Engineer: How does an antibody grip strands where small hydrophobic side chains lie among lysines and arginines? That is the problem posed by this site on small ribosomal subunit protein uS17.

The target: MTADRNMRRTVVGRVVSDKMDKTIVVLVETYKTHPLYGKRMKFSKKFKAHDENNTAKVGDIVEIMETRPLSKDKRFRLVRIVEEAVIV

The starting Fv: VH: QVQLVQSGAEVKKPGASVKVSCKGSGYDSLNYLTHWVRQAPGQRLEWIGEIDLLFDFLYYNQKFKGRVTLTVDISASTAYMELSSLRSEDTAVYYCARSSPIGGESDAFYVWGQGTLVTVSS VL: DVVMTQSPLSLPVTPGEPASISCRSSQSLLDSNGNNLLNWYLQKPGQSPQLLIYGASNRFSGVPDRFSGSGSGTDFTLKISRVEAEDVGVYYCMQTLHGPFTFGQGTKVEIK

Here is the predicted structure of the unmutated complex.
């Protein structure tokens, strides 16, 4: 009955910045059909996430999970690297 | 590891409404993007719409606009589809499904609920 | 709405033989990045659909390599190099470039 009440929201995206200590910026992109024109449009949103060990690099595909606020703009933490960047 | 569990079968009369639930479990990175699809007996699959709380938007197939409402309860990891003004033609199995934002150019539905049979008869 | 047309609608096969399913769309499914937004699903008897191929040609995780997808623009093909008994069911193509998303009629594959 209550098995999923404590599940935190997760999101998967691409690391676009790893310049800050223990902080990554993750770009999440999706494509949605425009409601008026029926044409797919790209939407994106950036999230700051905590990366305690500075593990993720720009280009990595990562999973991040919602946490208690760690700062004004940081409400996520790195869970795992789903796919490592080939170039880096 | 990701599972979608839907509510049970329903029998309704014409003119009534039905609300189907779709509960996610496990570590589900797609909690924000849910699609609904139906399949009438002997017919092709038909996309009803999608809801994405990550980007706060909602799209309905125009065929169902005005009769369908999609919602999500994030704290319960449960999506809902409500269809009103039911007709006999709405008799179908209703599925929820999820897609991934990774790879952005495809809405591949890689996790499906078990389906919910809705029967509309007088 | 974009019309998806599958052929054949019924495909009896002998185990071990190849099978080929055509899917044609009324509009191009090629996006501005060169990707074809066409997916294939298998619905086994009494089950929910399951993803086989995404992006016209990419096998989903866990899908046997006897399944392959090809095509571009408006004409797409799913091939099964050697049909097995567990491959029976209805195969659907779906386009996701144009709203609303639309499916083909389905191709019923069964052992004769």
């Amino acid at each position: 009955m209550t098995a999923d009440r404590n599940m935190r929201r997760t999101v998967v995206g691409r690391v676009v910045s790893d310049k800050m200590d223990k902080t990554i910026v993750v770009l999440v992109e999706t494509y949605k059909t425009h409601p008026l024109y029926g044409k797919r449009m790209k939407f994106s949103k950036k999230f700051k996430a905590h990366d305690e060990n500075n593990t993720a690099k720009v280009g990595d595909i990562v999973e991040i999970m919602e946490t208690r606020p760690l700062s004004k703009d940081k409400r996520f933490r790195l869970v795992r690297i789903v796919e490592e960047a080939v170039i880096v | 590891q990701v599972q979608l569990v839907q509510s049970g079968a329903e029998v309704k009369k014409p003119g009534a409404s039905v609300k189907v639930s779709c509960k996610g479990s496990g570590y589900d990175s797609l909690n924000y993007l849910t699609h609904w699809v139906r399949q009438a007996p002997g017919q092709r699959l038909e996309w009803i719409g999608e809801i994405d709380l990550l980007f706060d938007f909602l799209y309905y197939n125009q065929k169902f606009k005005g009769r369908v409402t999609l919602t999500v309860d994030i704290s319960a990891s449960t999506a809902y589809m409500e269809l009103s003004s039911l007709r006999s033609e709405d008799t179908a199995v209703y599925y929820c499904a999820r897609s991934s934002p990774i790879g952005g150019e495809s809405d591949a539905f890689y996790v499906w609920g078990q389906g919910t049979l809705v029967t509309v008869s007088s | 709405d974009v019309v998806m047309t599958q052929s054949p609608l019924s495909l009896p096969v002998t185990p071990g033989e190849p099978a080929s399913i055509s899917c044609r769309s009324s509009q191009s499914l090629l996006d501005s990045n060169g990707n074809n937004l066409l997916n294939w699903y298998l619905q086994k008897p009494g089950q929910s659909p399951q993803l086989l191929i995404y992006g016209a040609s990419n096998r989903f995780s866990g899908v046997p390599d006897r399944f392959s997808g090809s095509g571009s623009g408006t004409d797409f093909t799913l091939k099964i190099s050697r049909v097995e008994a567990e491959d029976v069911g209805v195969y659907y193509c779906m386009q996701t470039l144009h709203g609303p998303f639309t499916f083909g009629q389905g191709t019923k594959v069964e052992i004769k």

Analyst: Every structure and effect on binding here is a computed estimate, plausible perhaps, but unmeasured. H: and L: mark the antibody's heavy and light chains, target residues have no prefix, and numbering is sequential along each chain.

Engineer: The first trial pairs H:P101N with L:G99R. What happens?

Analyst: The modelled interface improves greatly, making this the current lead. In CDR-H3, the proline only grazes V12 and E29, whereas the asparagine rests against T30. In CDR-L3, the glycine's backbone hydrogen bond with G38 gives way to one from the arginine to the T33 backbone, despite the like charge of K32 nearby. The antibody also shifts, bringing H:L30 to T10 and V11, and L:D31 to R40. Neither change can take the credit alone.

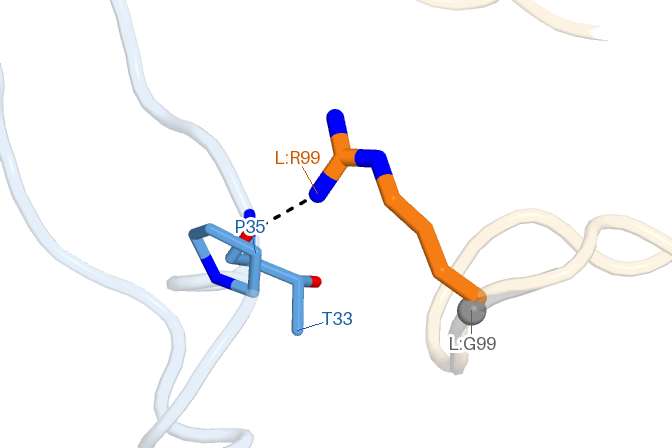
L:G99R near T33 and P35, with the old binder laid onto the new pose, the old side chain gray, the new one orange and target residues blue. The close-ups each come from a single predicted structure, whose polar contacts are dashed; only those that persist from model to model count as bonds in the text.

Engineer: What about H:N31L with L:N33Y?

Analyst: The modelled interface deteriorates, so neither is kept. H:N31 touches V12 and hydrogen-bonds to its backbone; leucine's side chain cannot make that bond and finds no stable partner. L:Y33 lies against Y31 and K42 where asparagine made little contact, but the pose moves and H:L30 loses T10 and V11.

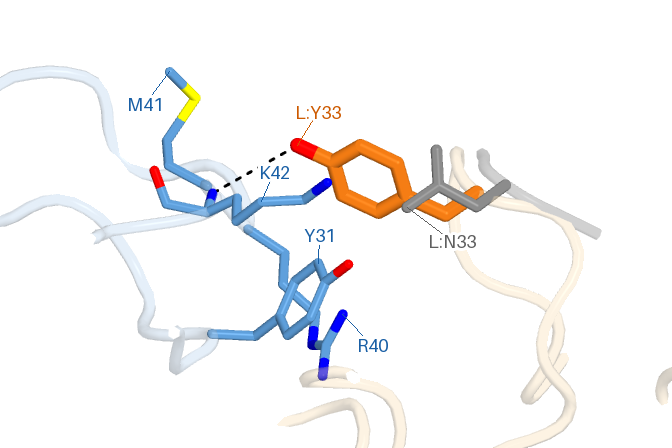
L:N33Y with Y31, R40, M41 and K42, the old binder laid onto the new pose.

Engineer: And H:F55H with H:F57Y?

Analyst: The modelled interface deteriorates sharply. In the current lead, H:F55 covers T30, F43, S44 and K45, while H:F57 meets K32 and F43. The variant cannot be placed reliably, so it is only an inference that this patch disfavors more polar rings.

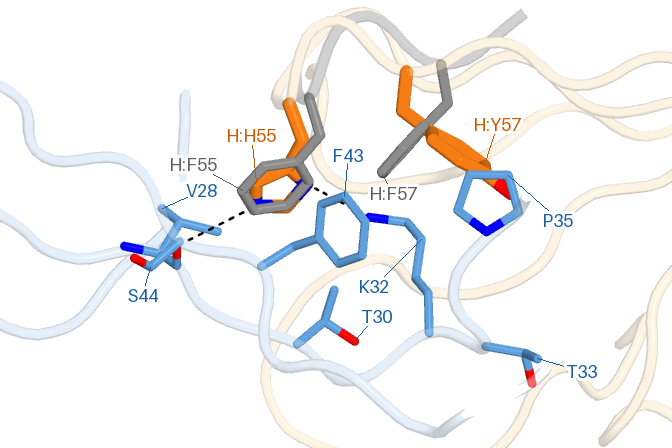
H:F55H and H:F57Y with target residues including T30, K32 and F43.

Engineer: How do H:N31D and H:G104D fare?

Analyst: They bring a large deterioration in the modelled interface, with no dependable pose. Aspartate keeps the shape of H:N31 but lacks its hydrogen-bond donor, which may matter at the V12 backbone. The other change, though, puts charge where glycine skims T30 and Y31, and could also be responsible.

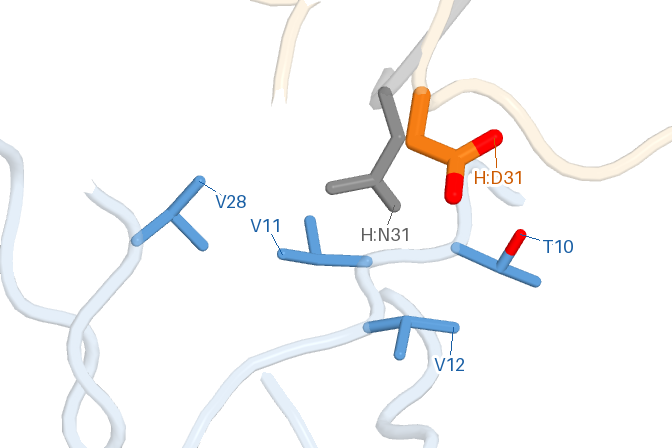
H:N31D with T10, V11, V12 and V28, the variant laid onto the earlier pose.

Engineer: What follows from H:S29Y and H:N31E?

Analyst: Again the modelled interface deteriorates severely. A bulky ring replaces a serine that just brushes T10, and a longer, charged side chain replaces the amide at V12. The placement is too uncertain to show new contacts.

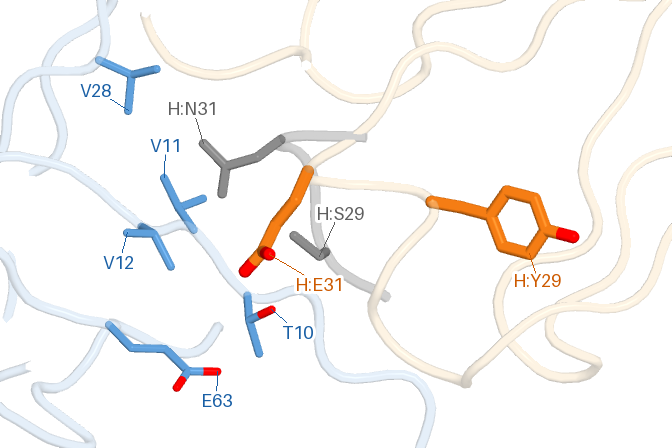
H:N31E and H:S29Y with T10, V11, V12, V28 and E63, the variant laid onto the earlier pose.

Engineer: And H:F55K with H:Y59F?

Analyst: The modelled interface deteriorates greatly, leaving no trustworthy pose. Lysine replaces the ring beside F43 and might be repelled by K32 and K45. The tyrosine against P35 loses its hydroxyl too, so the causes remain entangled.

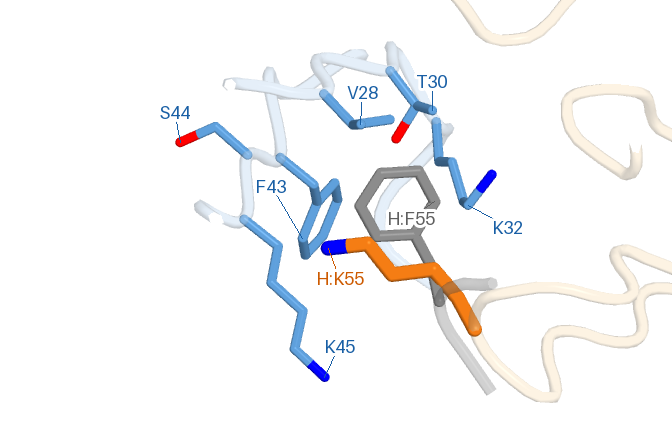
H:F55K with V28, T30, K32, F43, S44 and K45.

Engineer: What do H:N31I and H:I102N do?

Analyst: The modelled interface deteriorates steeply. Both original residues lie against V12; now H:I31 has no lasting contact and H:N102 only skirts the surface. H:L30 also loses T10 and V11, and H:I74 loses R9, suggesting that the hold along this strand loosens.

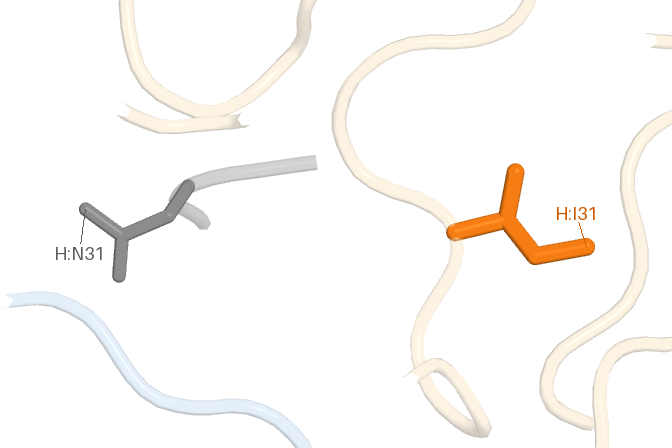
H:N31I, the old binder laid onto the new pose, with no target residue near enough to draw.

Engineer: How about H:L30Y with L:N33D?

Analyst: Here the modelled interface deteriorates, and the first trial's design remains the current lead. The tyrosine keeps the backbone bond with T10 and adds a hydrogen bond to R9, but lacks leucine's contact with V11. L:D33, like the asparagine, hardly reaches the target. The pose shifts, costing contacts with T30, T33 and R40, which may outweigh the new bond.

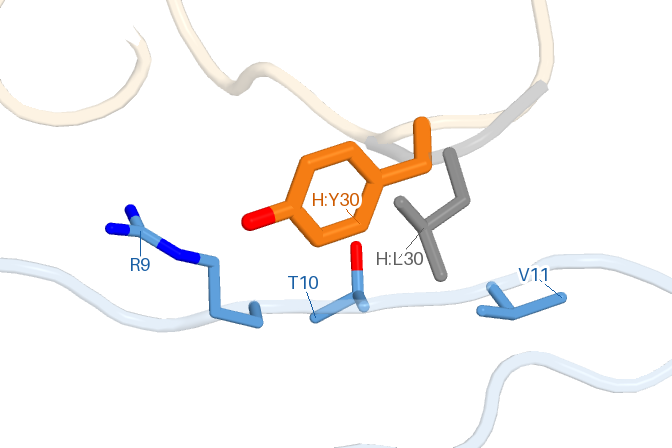
H:L30Y with R9, T10 and V11.

Engineer: What comes of H:L33V and H:I102F?

Analyst: The modelled interface improves, and both join the current lead. H:I102 sits against V12, while phenylalanine spans V12, G13 and I61, plausibly because a broad ring suits the surface a glycine leaves open. H:V33 is as marginal at K32 as the leucine, but K32 gains a hydrogen bond from H:N101 and a salt bridge with H:D107, so valine might help indirectly.

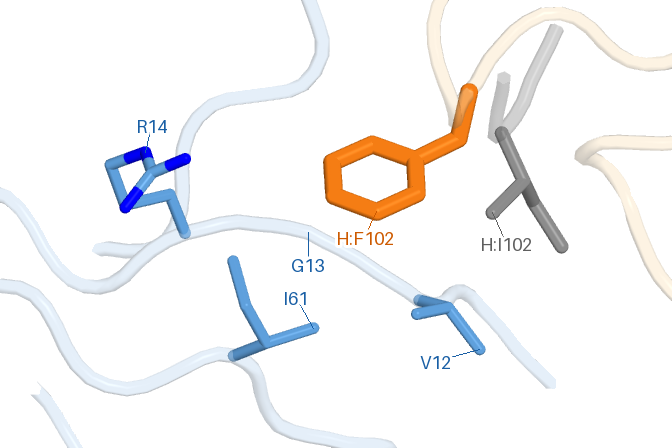
H:I102F with V12, G13, R14 and I61.

Engineer: And H:D28Y with H:G103F?

Analyst: This pair improves the modelled interface and is carried forward. H:F103 settles on V12, where glycine had no consistent contact. H:Y28 preserves the aspartate's backbone bond with T10. Elsewhere H:Y27 gains R8 and H:F55 gains V28, although the two new K32 interactions disappear. Added packing may compensate for them.

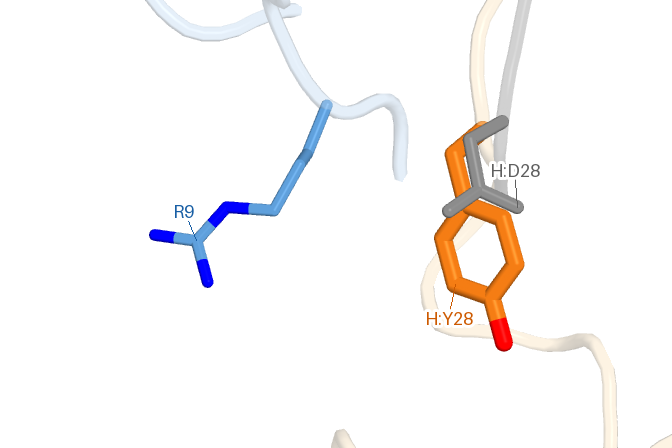
H:D28Y with R9.

Engineer: What about L:S32N and L:R99S?

Analyst: With these, the modelled interface deteriorates. L:N32 loses the serine's faint contact with R40. L:S99 touches and hydrogen-bonds to T33, and removes arginine's like charge near K32. That looks favorable, so local contacts explain little; farther away, H:Y27 loses R8 and M65, and H:F55 loses V28.

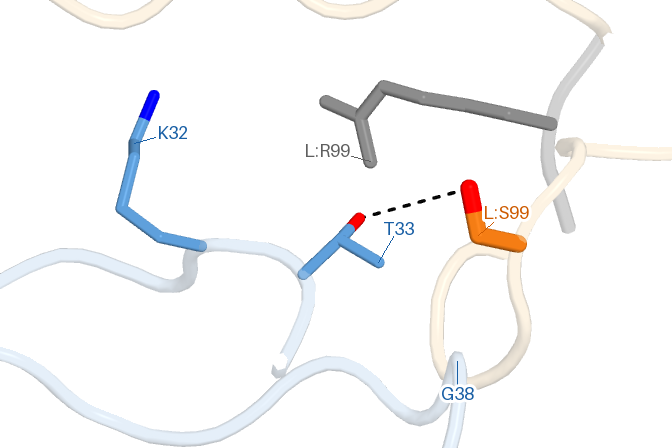
L:R99S with K32, T33 and G38.

Engineer: How do H:Y28Q and H:L54E turn out?

Analyst: The modelled interface deteriorates sharply. Backbone hydrogen bonds to T10 and K45 survive, but glutamate gives up leucine's packing against V28 and F47, and H:F102 loses V28. A charge on this hydrophobic patch is a likely cause, though it is not tested alone.

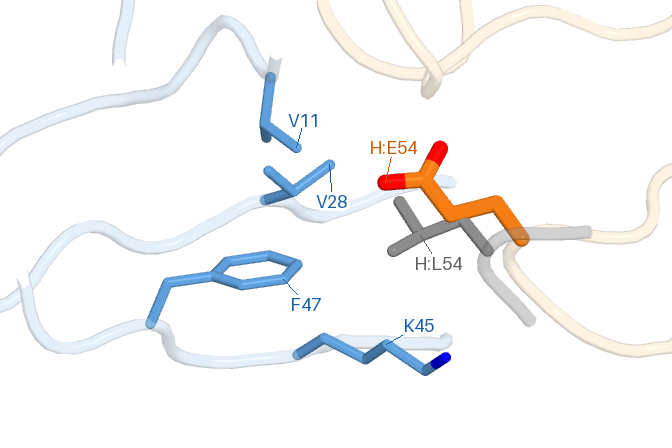
H:L54E with V11, V28, K45 and F47.

Engineer: And H:N101R with H:G104H?

Analyst: A large deterioration of the modelled interface follows. Arginine retains asparagine's contact with T30 and adds hydrogen bonds to T30 and the Y31 backbone, but brings positive charge near K32 and R40. Histidine, like glycine, finds no steady partner. H:F102 loses V28 and H:F103 loses V12, so repulsion and disturbed packing may both contribute.

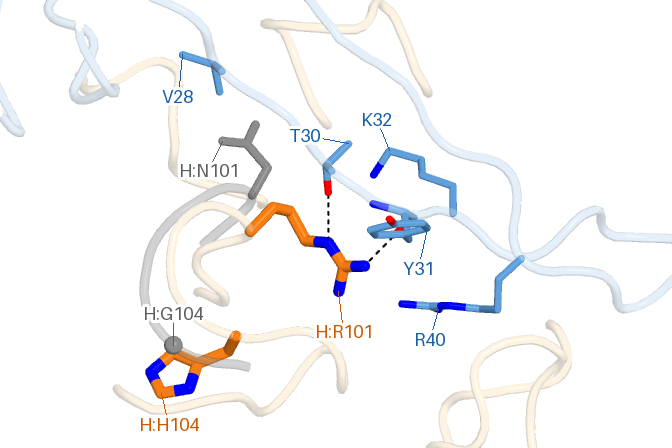
H:N101R and H:G104H with V28, T30, Y31, K32 and R40.

Engineer: What happens with H:D107L and L:R99L?

Analyst: The modelled interface deteriorates. H:L107, like the aspartate, scarcely meets R40. L:L99 rests on T33 without arginine's hydrogen bond to its backbone, and H:Y27 again loses R8 and M65. The arginine may help position the whole antibody.

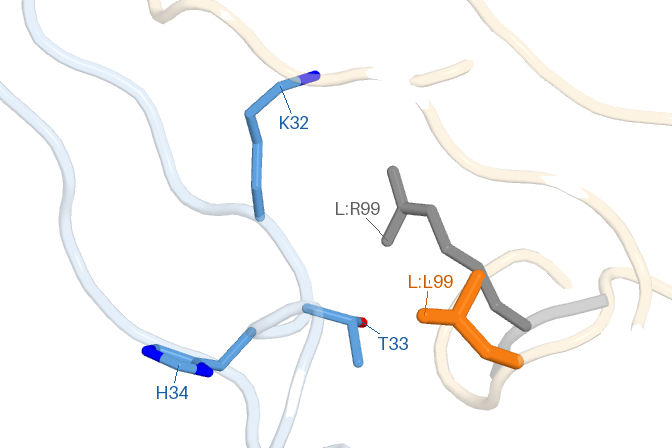
L:R99L with K32, T33 and H34.

Engineer: And H:F55D with H:S106Y?

Analyst: The modelled interface deteriorates greatly. Aspartate forms a salt bridge with K32 and still touches F43, but surrenders the ring's contacts with V28, T30, S44 and K45. H:Y106 makes no stable contact where serine grazed T30 and Y31. One charge pair seems a poor substitute for broad packing.

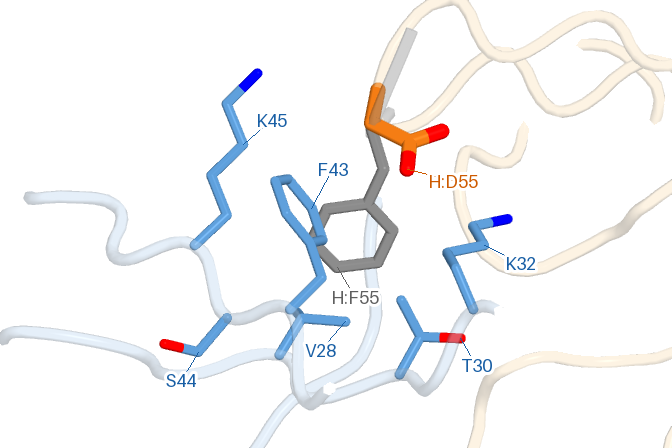
H:F55D with V28, T30, K32, F43, S44 and K45.

Engineer: Which design is best overall?

Analyst: The one carrying H:D28Y, H:L33V, H:P101N, H:I102F, H:G103F and L:G99R. Its modelled interface improves greatly on the start and is confidently predicted.

Its sequence: VH: QVQLVQSGAEVKKPGASVKVSCKGSGYYSLNYVTHWVRQAPGQRLEWIGEIDLLFDFLYYNQKFKGRVTLTVDISASTAYMELSSLRSEDTAVYYCARSSNFFGESDAFYVWGQGTLVTVSS VL: DVVMTQSPLSLPVTPGEPASISCRSSQSLLDSNGNNLLNWYLQKPGQSPQLLIYGASNRFSGVPDRFSGSGSGTDFTLKISRVEAEDVGVYYCMQTLHRPFTFGQGTKVEIK

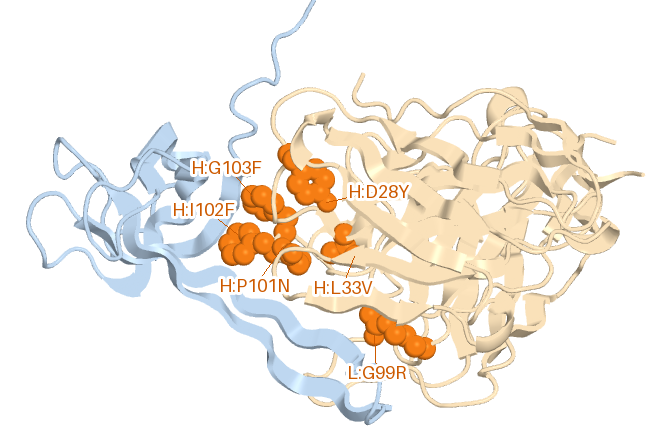
The whole final complex, target pale blue and binder pale orange, with side chains that differ from the start as orange spheres.

Engineer: What does this target want from a binder?

Analyst: The predictions favor hydrogen bonds along the target's backbone, flanked by hydrophobic packing. In CDR-H1, the backbones of H:Y28 and H:L30 pair with T10, the leucine covers V11, and H:N31 supplies a small neutral amide at V12. CDR-H2 offers aliphatic H:L54 to V28 and F47, and aromatic H:F55 to the patch around F43. In CDR-H3, the favored set is neutral H:N101 at T30 with the rings of H:F102 and H:F103 over V12. On the light chain, L:R99 bonds to the T33 backbone and L:D31 pairs with R40.

The predictions disfavor replacing H:N31 or L:R99, putting polar or charged groups in place of H:L54, H:F55 or H:F102, and swapping H:N101 for arginine. Because every trial pairs two changes, these preferences are inferences, but the recurring lesson is to avoid buying a hydrogen bond or salt bridge at the cost of established packing.